# A Nanobody on a Proline-Rich Tail: Contacts with a Phage HNH Endonuclease

## The starting design and how it sits

The target is an HNH endonuclease, DNA.52A, from a tailed bacteriophage; the sequence may be a single domain of it. The binder is a nanobody, a single antibody domain that recognizes its target mainly through three loops, CDR1 to CDR3. Binding here is predicted by a structure prediction model; no assay has measured it.

Target: MDYKSKRWLCLRDAILRRDGYRCREASRYGRNEMATTVHHVYPVDDFPGWQWCRWNLIAVSQQAHNSFHDRTTGKLTERGLAWQRRVIPPLDSPPPF

Starting design: QVQLVESGGGLVQAGGSLKVSCAASGRTVSLLDMAWFRQAPGKEREFVSGISRGGGTYYADSVKGRFTISRDNTKNTVSLQMDSLKPEDTAVYYCAALDLRVSRSEPPKKKYYWGQGTQVTVSS

Predicted starting complex, target first:
Amino acid sequence: MDYKSKRWLCLRDAILRRDGYRCREASRYGRNEMATTVHHVYPVDDFPGWQWCRWNLIAVSQQAHNSFHDRTTGKLTERGLAWQRRVIPPLDSPPPF
Amino acid sequence: QVQLVESGGGLVQAGGSLKVSCAASGRTVSLLDMAWFRQAPGKEREFVSGISRGGGTYYADSVKGRFTISRDNTKNTVSLQMDSLKPEDTAVYYCAALDLRVSRSEPPKKKYYWGQGTQVTVSS
Repeated sequence: MDYKSKRWLCLRDAILRRDGYRCREASRYGRNEMATTVHHVYPVDDFPGWQWCRWNLIAVSQQAHNSFHDRTTGKLTERGLAWQRRVIPPLDSPPPF
Repeated sequence: QVQLVESGGGLVQAGGSLKVSCAASGRTVSLLDMAWFRQAPGKEREFVSGISRGGGTYYADSVKGRFTISRDNTKNTVSLQMDSLKPEDTAVYYCAALDLRVSRSEPPKKKYYWGQGTQVTVSS
């Protein structure tokens, strides 16, 4: 995915507005932190067909986003994987390929 | 665990029709997200068509209106009916499946499967 593309930047801004510019991870702890980025709950590398799906995107702070990825492997941490338990792909979703 | 076997490839004249089928074993096709990809010589593998677990169908722009994907739960197959074939449709066609198991209680489990491919050749 080209994270500098107009398509992505428009979608990112729409997700930030949808989530009220509040970090959804922090909200789980009752904290009100500003969202500055958007996270793919099901990562693009593993699920390229879901890269544009709004249900796959959550607004998060940079701190929360960093906590979702292992610095060494780049794979999702337990915090990142926990979001996949909370977000079940809709049955009418496109194939994830 | 899941095995995919394609069949139905062959040689056909331009403007003709051909049906390729993918037989799945080890898992019911209604529990899988399935797709057809194709790869022509010297080109990258490209998405052709897909059918999601919920039954929704998807097509690359280059095949819309000419190709139809379908699922037969009784035979445990996914098929691609290809009409109005063109020489540029010549490729090895691959069946692919994702077995994704998601729940509120466990981390998601995912596994991708690919068939061996079937050759489709469209002569002018």

Numbering runs sequentially along each chain, so binder positions do not follow an antibody numbering scheme.

The binder sits on the target's C-terminal tail, a run of prolines ending in F97, and on neighboring surface around D46, F47, W50 and I88. Binder residues A35 (CDR1), F37 (framework) and A96 (CDR3) surround target F97. Binder D33 (CDR1) meets P96, and Y58 (CDR2) lies against P94 and P95 while its side chain hydrogen-bonds to the backbone of D92. CDR3 supplies the rest: L98 against P96 and F97, L100 against F47 and W50, V102 against I88 and P89, and P108 against Q84. K110 forms a salt bridge with D46 and also touches F47. Y112 contacts F97, and its side chain hydrogen-bonds to the backbone of D46. This is the first current lead.

## CDR2 and the target's tail

The binder with G54→V in CDR2 and V102→L in CDR3 is predicted to underperform the current lead. G54 only grazes target L91, while V102 rests on I88 and P89. The model finds no dependable placement for the new pair, so their contacts are unknown. Both swaps add bulk, which may be hard to accommodate. The starting design remains the lead.

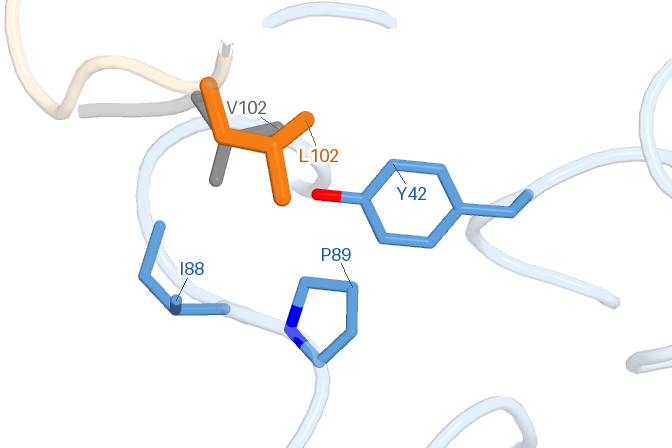
V102→L near target residues Y42, I88 and P89, with the old side chain gray, the new one orange and the target's residues blue. Throughout, dashed lines are the polar contacts of just the one model drawn; only those that persist from model to model count as bonds in the text.

Swapped into the current lead, S52→D in CDR2 and Y112→A in CDR3 are predicted to impair binding to the target. S52 lightly touches L91, S93 and P95; Y112 has both its contact with F97 and its hydrogen bond to D46. The variant's pose is too uncertain to read. Alanine has neither the ring nor the hydroxyl of tyrosine, a likely part of the loss. The lead is unchanged.

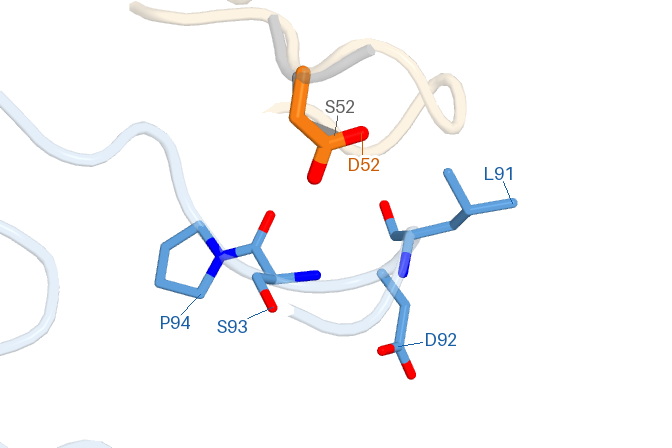
S52→D laid onto the earlier design's pose, beside target residues L91, D92, S93 and P94.

In silico, D33→G in CDR1 and Y58→W in CDR2 should lower affinity for the target. D33 touches P96, and glycine has no side chain to replace it. Y58 covers P94 and P95 and bonds to the D92 backbone. No reliable new contacts emerge, but tryptophan's larger ring system may fit poorly here. The starting design still leads.

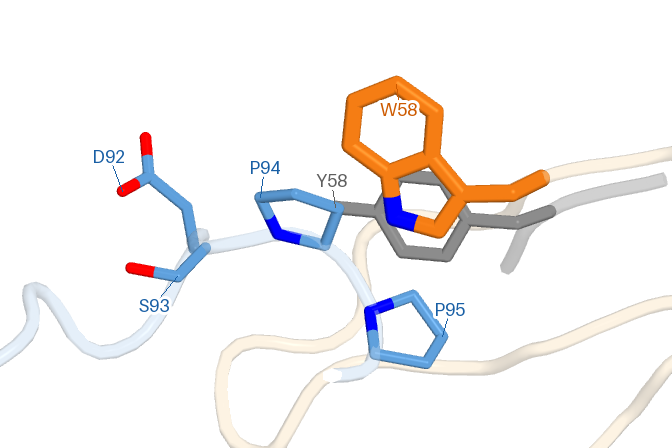
Y58→W facing target residues D92, S93, P94 and P95.

## The apolar center and the 108 position

The binder with I51→M in CDR2 and L98→Q in CDR3 is predicted to underperform the current lead. I51 makes only slight contact with P95, but L98 lies against P96 and F97. Where the new side chains settle cannot be said with confidence. Glutamine puts a polar amide into apolar surroundings, a plausible cost. The lead stays as it was.

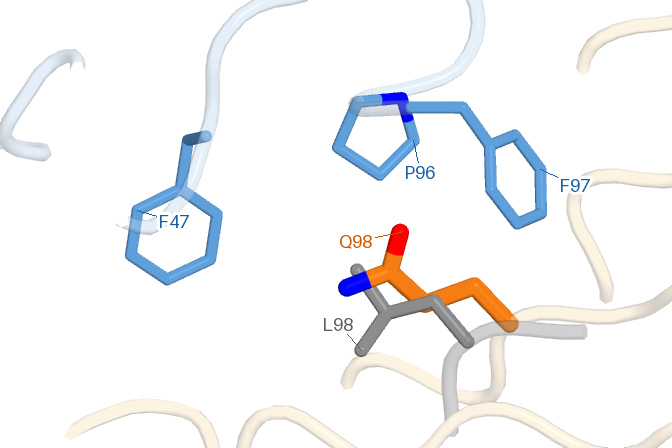
L98→Q close to target residues F47, P96 and F97.

Swapped into the current lead, G54→E in CDR2 and P108→L in CDR3 are predicted to impair binding to the target. G54 is at the margin near L91, and P108 rests on Q84. The prediction gives no firm pose for the pair. Glutamate adds bulk as well as charge at 54, which may hurt; leucine keeps 108 apolar, so lost greasiness does not explain the result. The lead does not change.

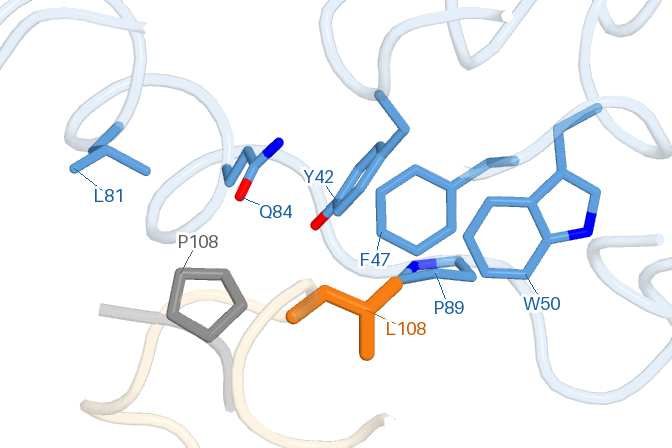
P108→L among target residues Y42, F47, W50, L81, Q84 and P89.

In silico, A35→L in CDR1 and P108→Q in CDR3 should lower affinity for the target. A35 sits against F97, and P108 against Q84. The replacement contacts are unresolved. A longer side chain at 35 may crowd the phenylalanine, though the share owed to each swap is unknown. The starting design is kept.

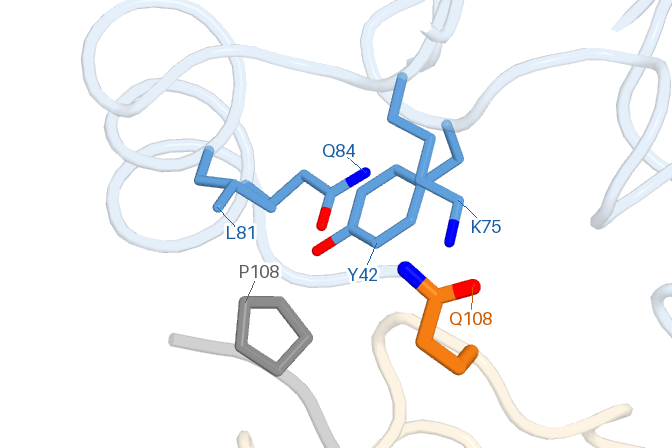
P108→Q laid onto the earlier design's pose, near target residues Y42, K75, L81 and Q84.

The binder with M34→I in CDR1 and R53→I in CDR2 is predicted to underperform the current lead. Both original residues are peripheral: M34 brushes P95 and F97, and R53 brushes P89. The new pose is not trustworthy, and such slight contacts do not account for the drop. Loss of arginine's positive charge is one possible factor. The lead holds.

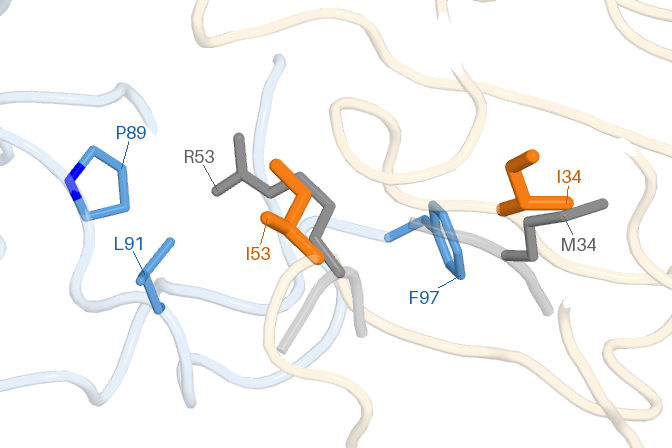
R53→I and M34→I with target residues P89, L91 and F97.

## Leucine 100 and the F47–W50 surface

Swapped into the current lead, G54→D in CDR2 and L100→Y in CDR3 are predicted to impair binding to the target. L100 nestles against F47 and W50, whereas G54 merely skirts L91. No settled arrangement is predicted for the variant. Tyrosine could in principle stack on aromatic neighbors, but its size may be too much for this site. The lead is not replaced.

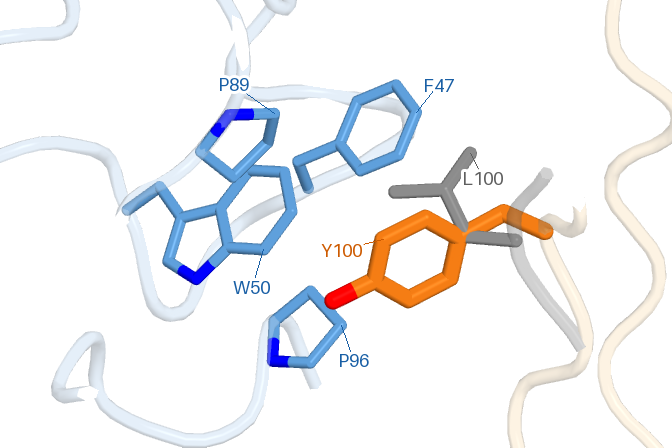
L100→Y laid onto the earlier design's pose, against target residues F47, W50, P89 and P96.

In silico, R53→D in CDR2 and L100→F in CDR3 should lower affinity for the target. R53 has its faint contact with P89, and L100 its firmer ones with F47 and W50. The variant's own contacts are undetermined. Phenylalanine lacks tyrosine's hydroxyl, so polarity alone is unlikely to explain the poor showing of aromatic rings at 100; bulk remains a candidate. The starting design stays in front.

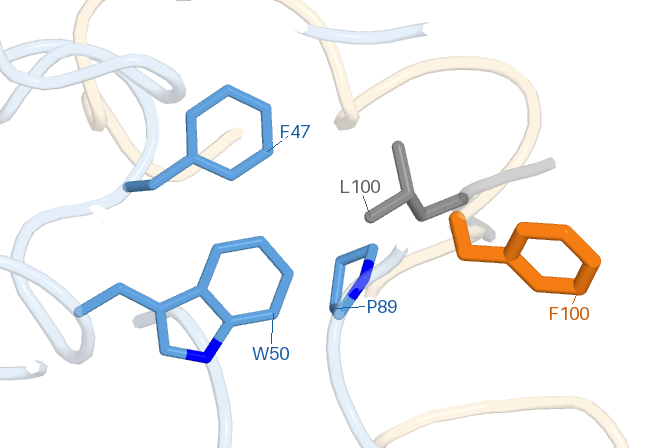
L100→F laid onto the earlier design's pose, near target residues F47, W50 and P89.

The binder with L100→Y and S103→G, both in CDR3, is predicted to underperform the current lead. The leucine again gives up a position against F47 and W50, while S103 starts with only marginal contact to R85 and I88. How the altered loop would sit is unclear. Tyrosine now fares poorly with two different partners, in keeping with a size problem but not proof of one. The lead is retained.

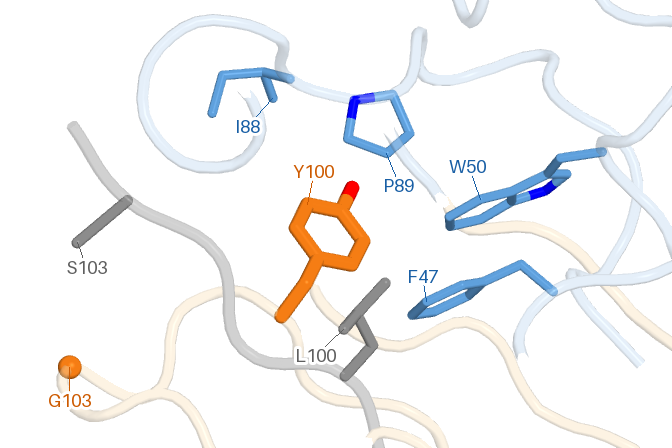
L100→Y and S103→G beside target residues F47, W50, I88 and P89.

Swapped into the current lead, S52→M in CDR2 and L100→F in CDR3 are predicted to impair binding to the target. S52 lightly meets L91, S93 and P95; L100 makes the stronger contacts, with F47 and W50. The model offers no secure view of the replacements. Here too the larger ring at 100 may be the burden, but methionine's part cannot be separated. The lead is as before.

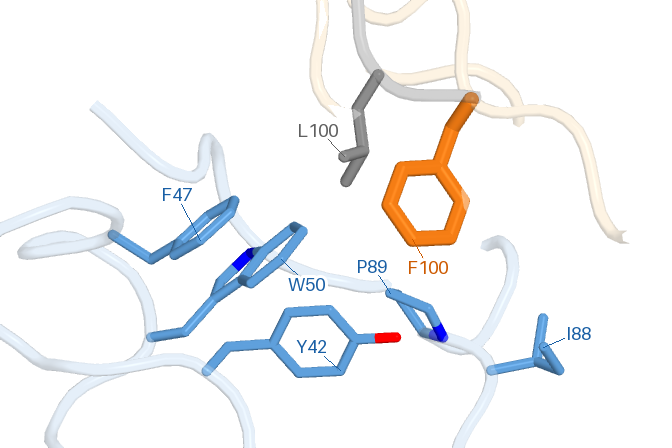
L100→F surrounded by target residues Y42, F47, W50, I88 and P89.

In silico, R53→I and G54→I, neighbors in CDR2, should lower affinity for the target. R53 and G54 have only slight contact, with P89 and L91 respectively. The predicted pose is again too weak to interpret. Two apolar side chains beside a leucine and a proline look reasonable on paper, yet the added bulk at 54 may not be tolerated. The starting design continues as lead.

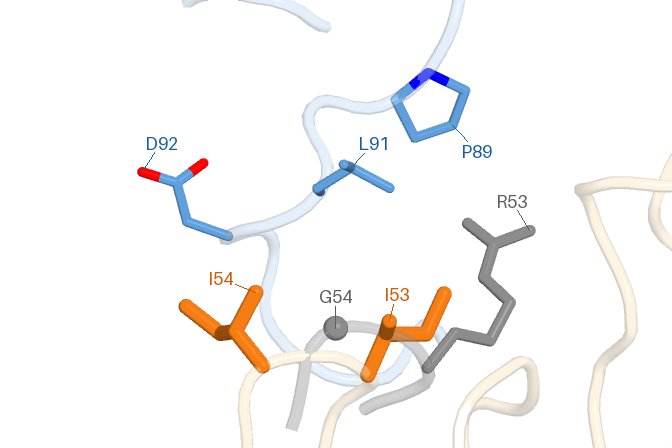
G54→I and R53→I near target residues P89, L91 and D92.

## Around the terminal phenylalanine

The binder with I51→V in CDR2 and L98→Q in CDR3 is predicted to underperform the current lead. I51 has a minor contact with P95; L98 touches P96 and F97. Their successors cannot be placed reliably. Valine is a mild change from isoleucine, so glutamine's polarity next to proline and phenylalanine is the likelier difficulty. The lead is unaltered.

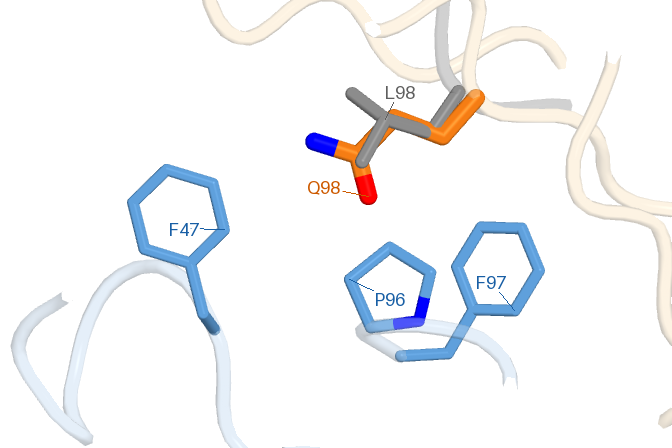
L98→Q by target residues F47, P96 and F97.

Swapped into the current lead, A35→M in CDR1 and Y112→I in CDR3 are predicted to impair binding to the target. Both positions contact F97, and Y112 also bonds to the D46 backbone. The new contacts remain unknown. Isoleucine is apolar but cannot make that side-chain hydrogen bond, which may contribute; methionine's extra length at 35 may too. The starting design is still the lead.

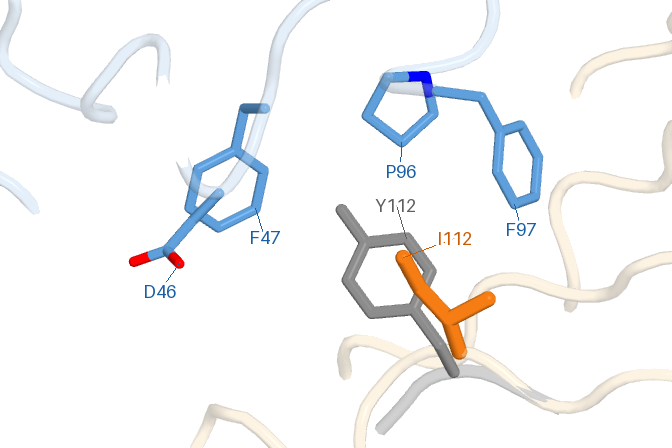
Y112→I laid onto the earlier design's pose, near target residues D46, F47, P96 and F97.

## Tyrosine 58, lysine 110 and their neighbors

In silico, Y58→F in CDR2 and K110→Y in CDR3 should raise affinity for the target. F58 loses the hydrogen bond to the D92 backbone but keeps P94 and P95 and adds S93. Y110 trades lysine's salt bridge with D46 for a hydrogen bond to the same residue, and still touches F47. L100 loses its contact with F47. One inference is that an aromatic ring at 110 suits F47 better than a charged chain does. This design becomes the current lead, carrying both swaps.

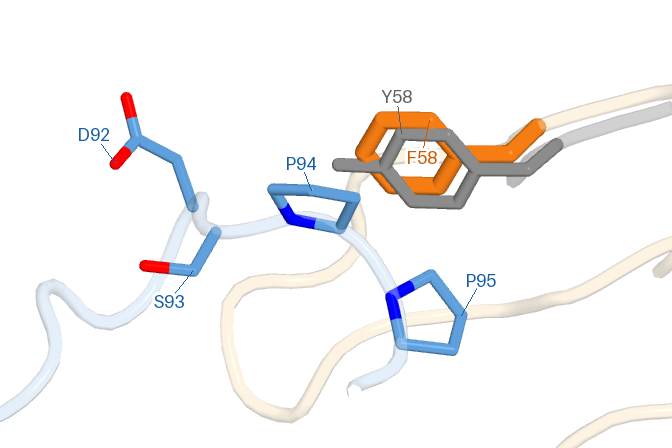
Y58→F against target residues D92, S93, P94 and P95.

The binder with L98→A and P107→V, both in CDR3, is predicted to outbind the current lead by a wide margin. A98 still meets P96 and F97 despite its smaller side chain. P107 only skimmed R85, while V107 rests on L81. Elsewhere, D33 gains P95, R104 gains I88 and Y112 gains P96. The smaller residue at 98 may let the surfaces settle closer, though the two swaps cannot be credited separately. This design takes over as lead.

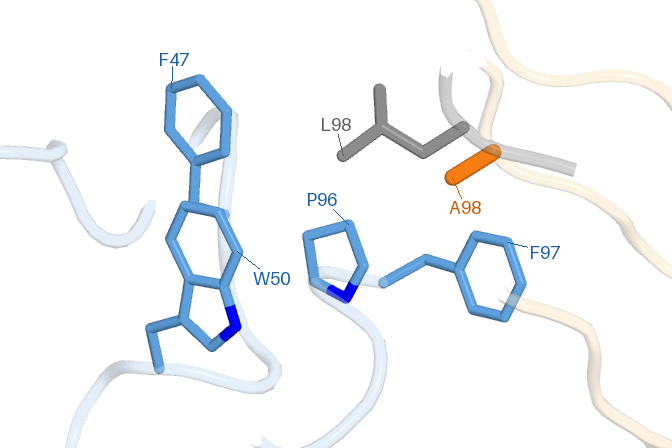
L98→A beside target residues F47, W50, P96 and F97.

Swapped into the current lead, S52→V in CDR2 and R104→P in CDR3 are predicted to boost binding to the target. In this lead, the S52 side chain hydrogen-bonds to the L91 backbone; V52 gives that up and lies against P94 and P95 instead. P104 keeps the contact with I88 that R104 had, and V107 now also reaches R85. Apolar side chains probably suit the prolines and I88. Both swaps are carried forward.

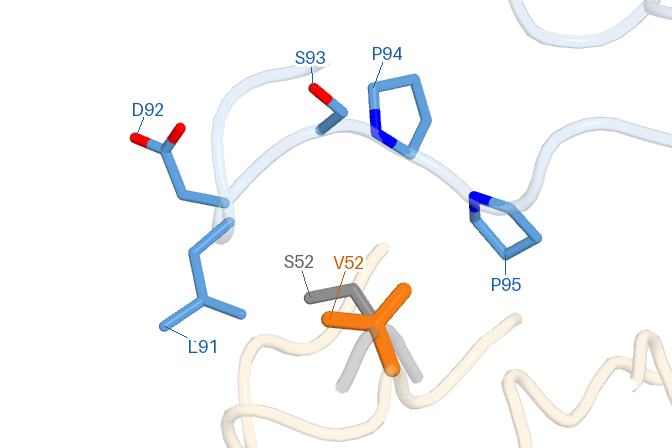
S52→V facing target residues L91, D92, S93, P94 and P95.

This last design is the overall best, with a predicted advantage over the starting design that is large.

Final design: QVQLVESGGGLVQAGGSLKVSCAASGRTVSLLDMAWFRQAPGKEREFVSGIVRGGGTFYADSVKGRFTISRDNTKNTVSLQMDSLKPEDTAVYYCAAADLRVSPSEVPKYKYYWGQGTQVTVSS

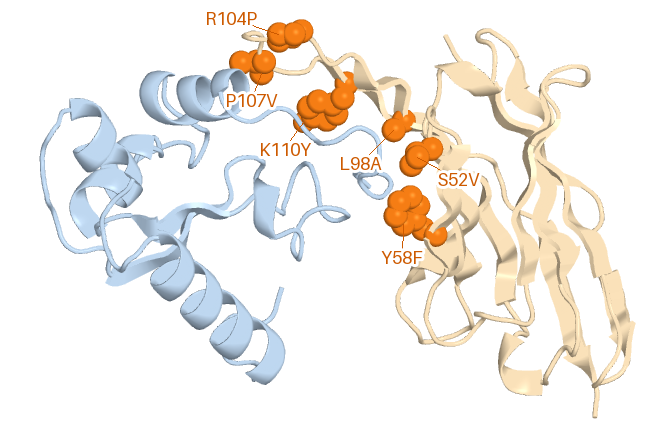
The whole final complex, with the target pale blue, the binder pale orange and the side chains that differ from the start shown as orange spheres.

## What this target wants from a binder

The predictions favor a largely apolar surface shaped around the target's tail. F97 is the anchor, enclosed by A35, F37, A96, A98 and Y112 of the final binder. Small residues look best at 35 and 98: leucine and methionine at 35 both came in losing pairs, as did glutamine at 98 on both occasions, while alanine at 98 belongs to a strongly favored pair.

Along P94 and P95, positions 52 and 58 favor apolar contact. Valine at 52 and phenylalanine at 58 appear in improved designs; aspartate and methionine at 52, and tryptophan at 58, do not. Apolar character alone is therefore not enough, and size seems to matter.

At W50, leucine is the safest choice for 100, since tyrosine and phenylalanine each failed twice in the predictions. Tyrosine at 110 serves F47, and tyrosine at 112 is worth keeping for its ring and its hydrogen bond to the D46 backbone. Valine at 107 and proline at 104 extend the apolar contact to L81 and I88, and proline at 108 is best left alone.

The predictions also advise against filling glycine 54 or replacing arginine 53, although their slight contacts do not show why. Every swap was tested alongside another, so each of these lessons is a preference to be checked by single changes, and then by experiment.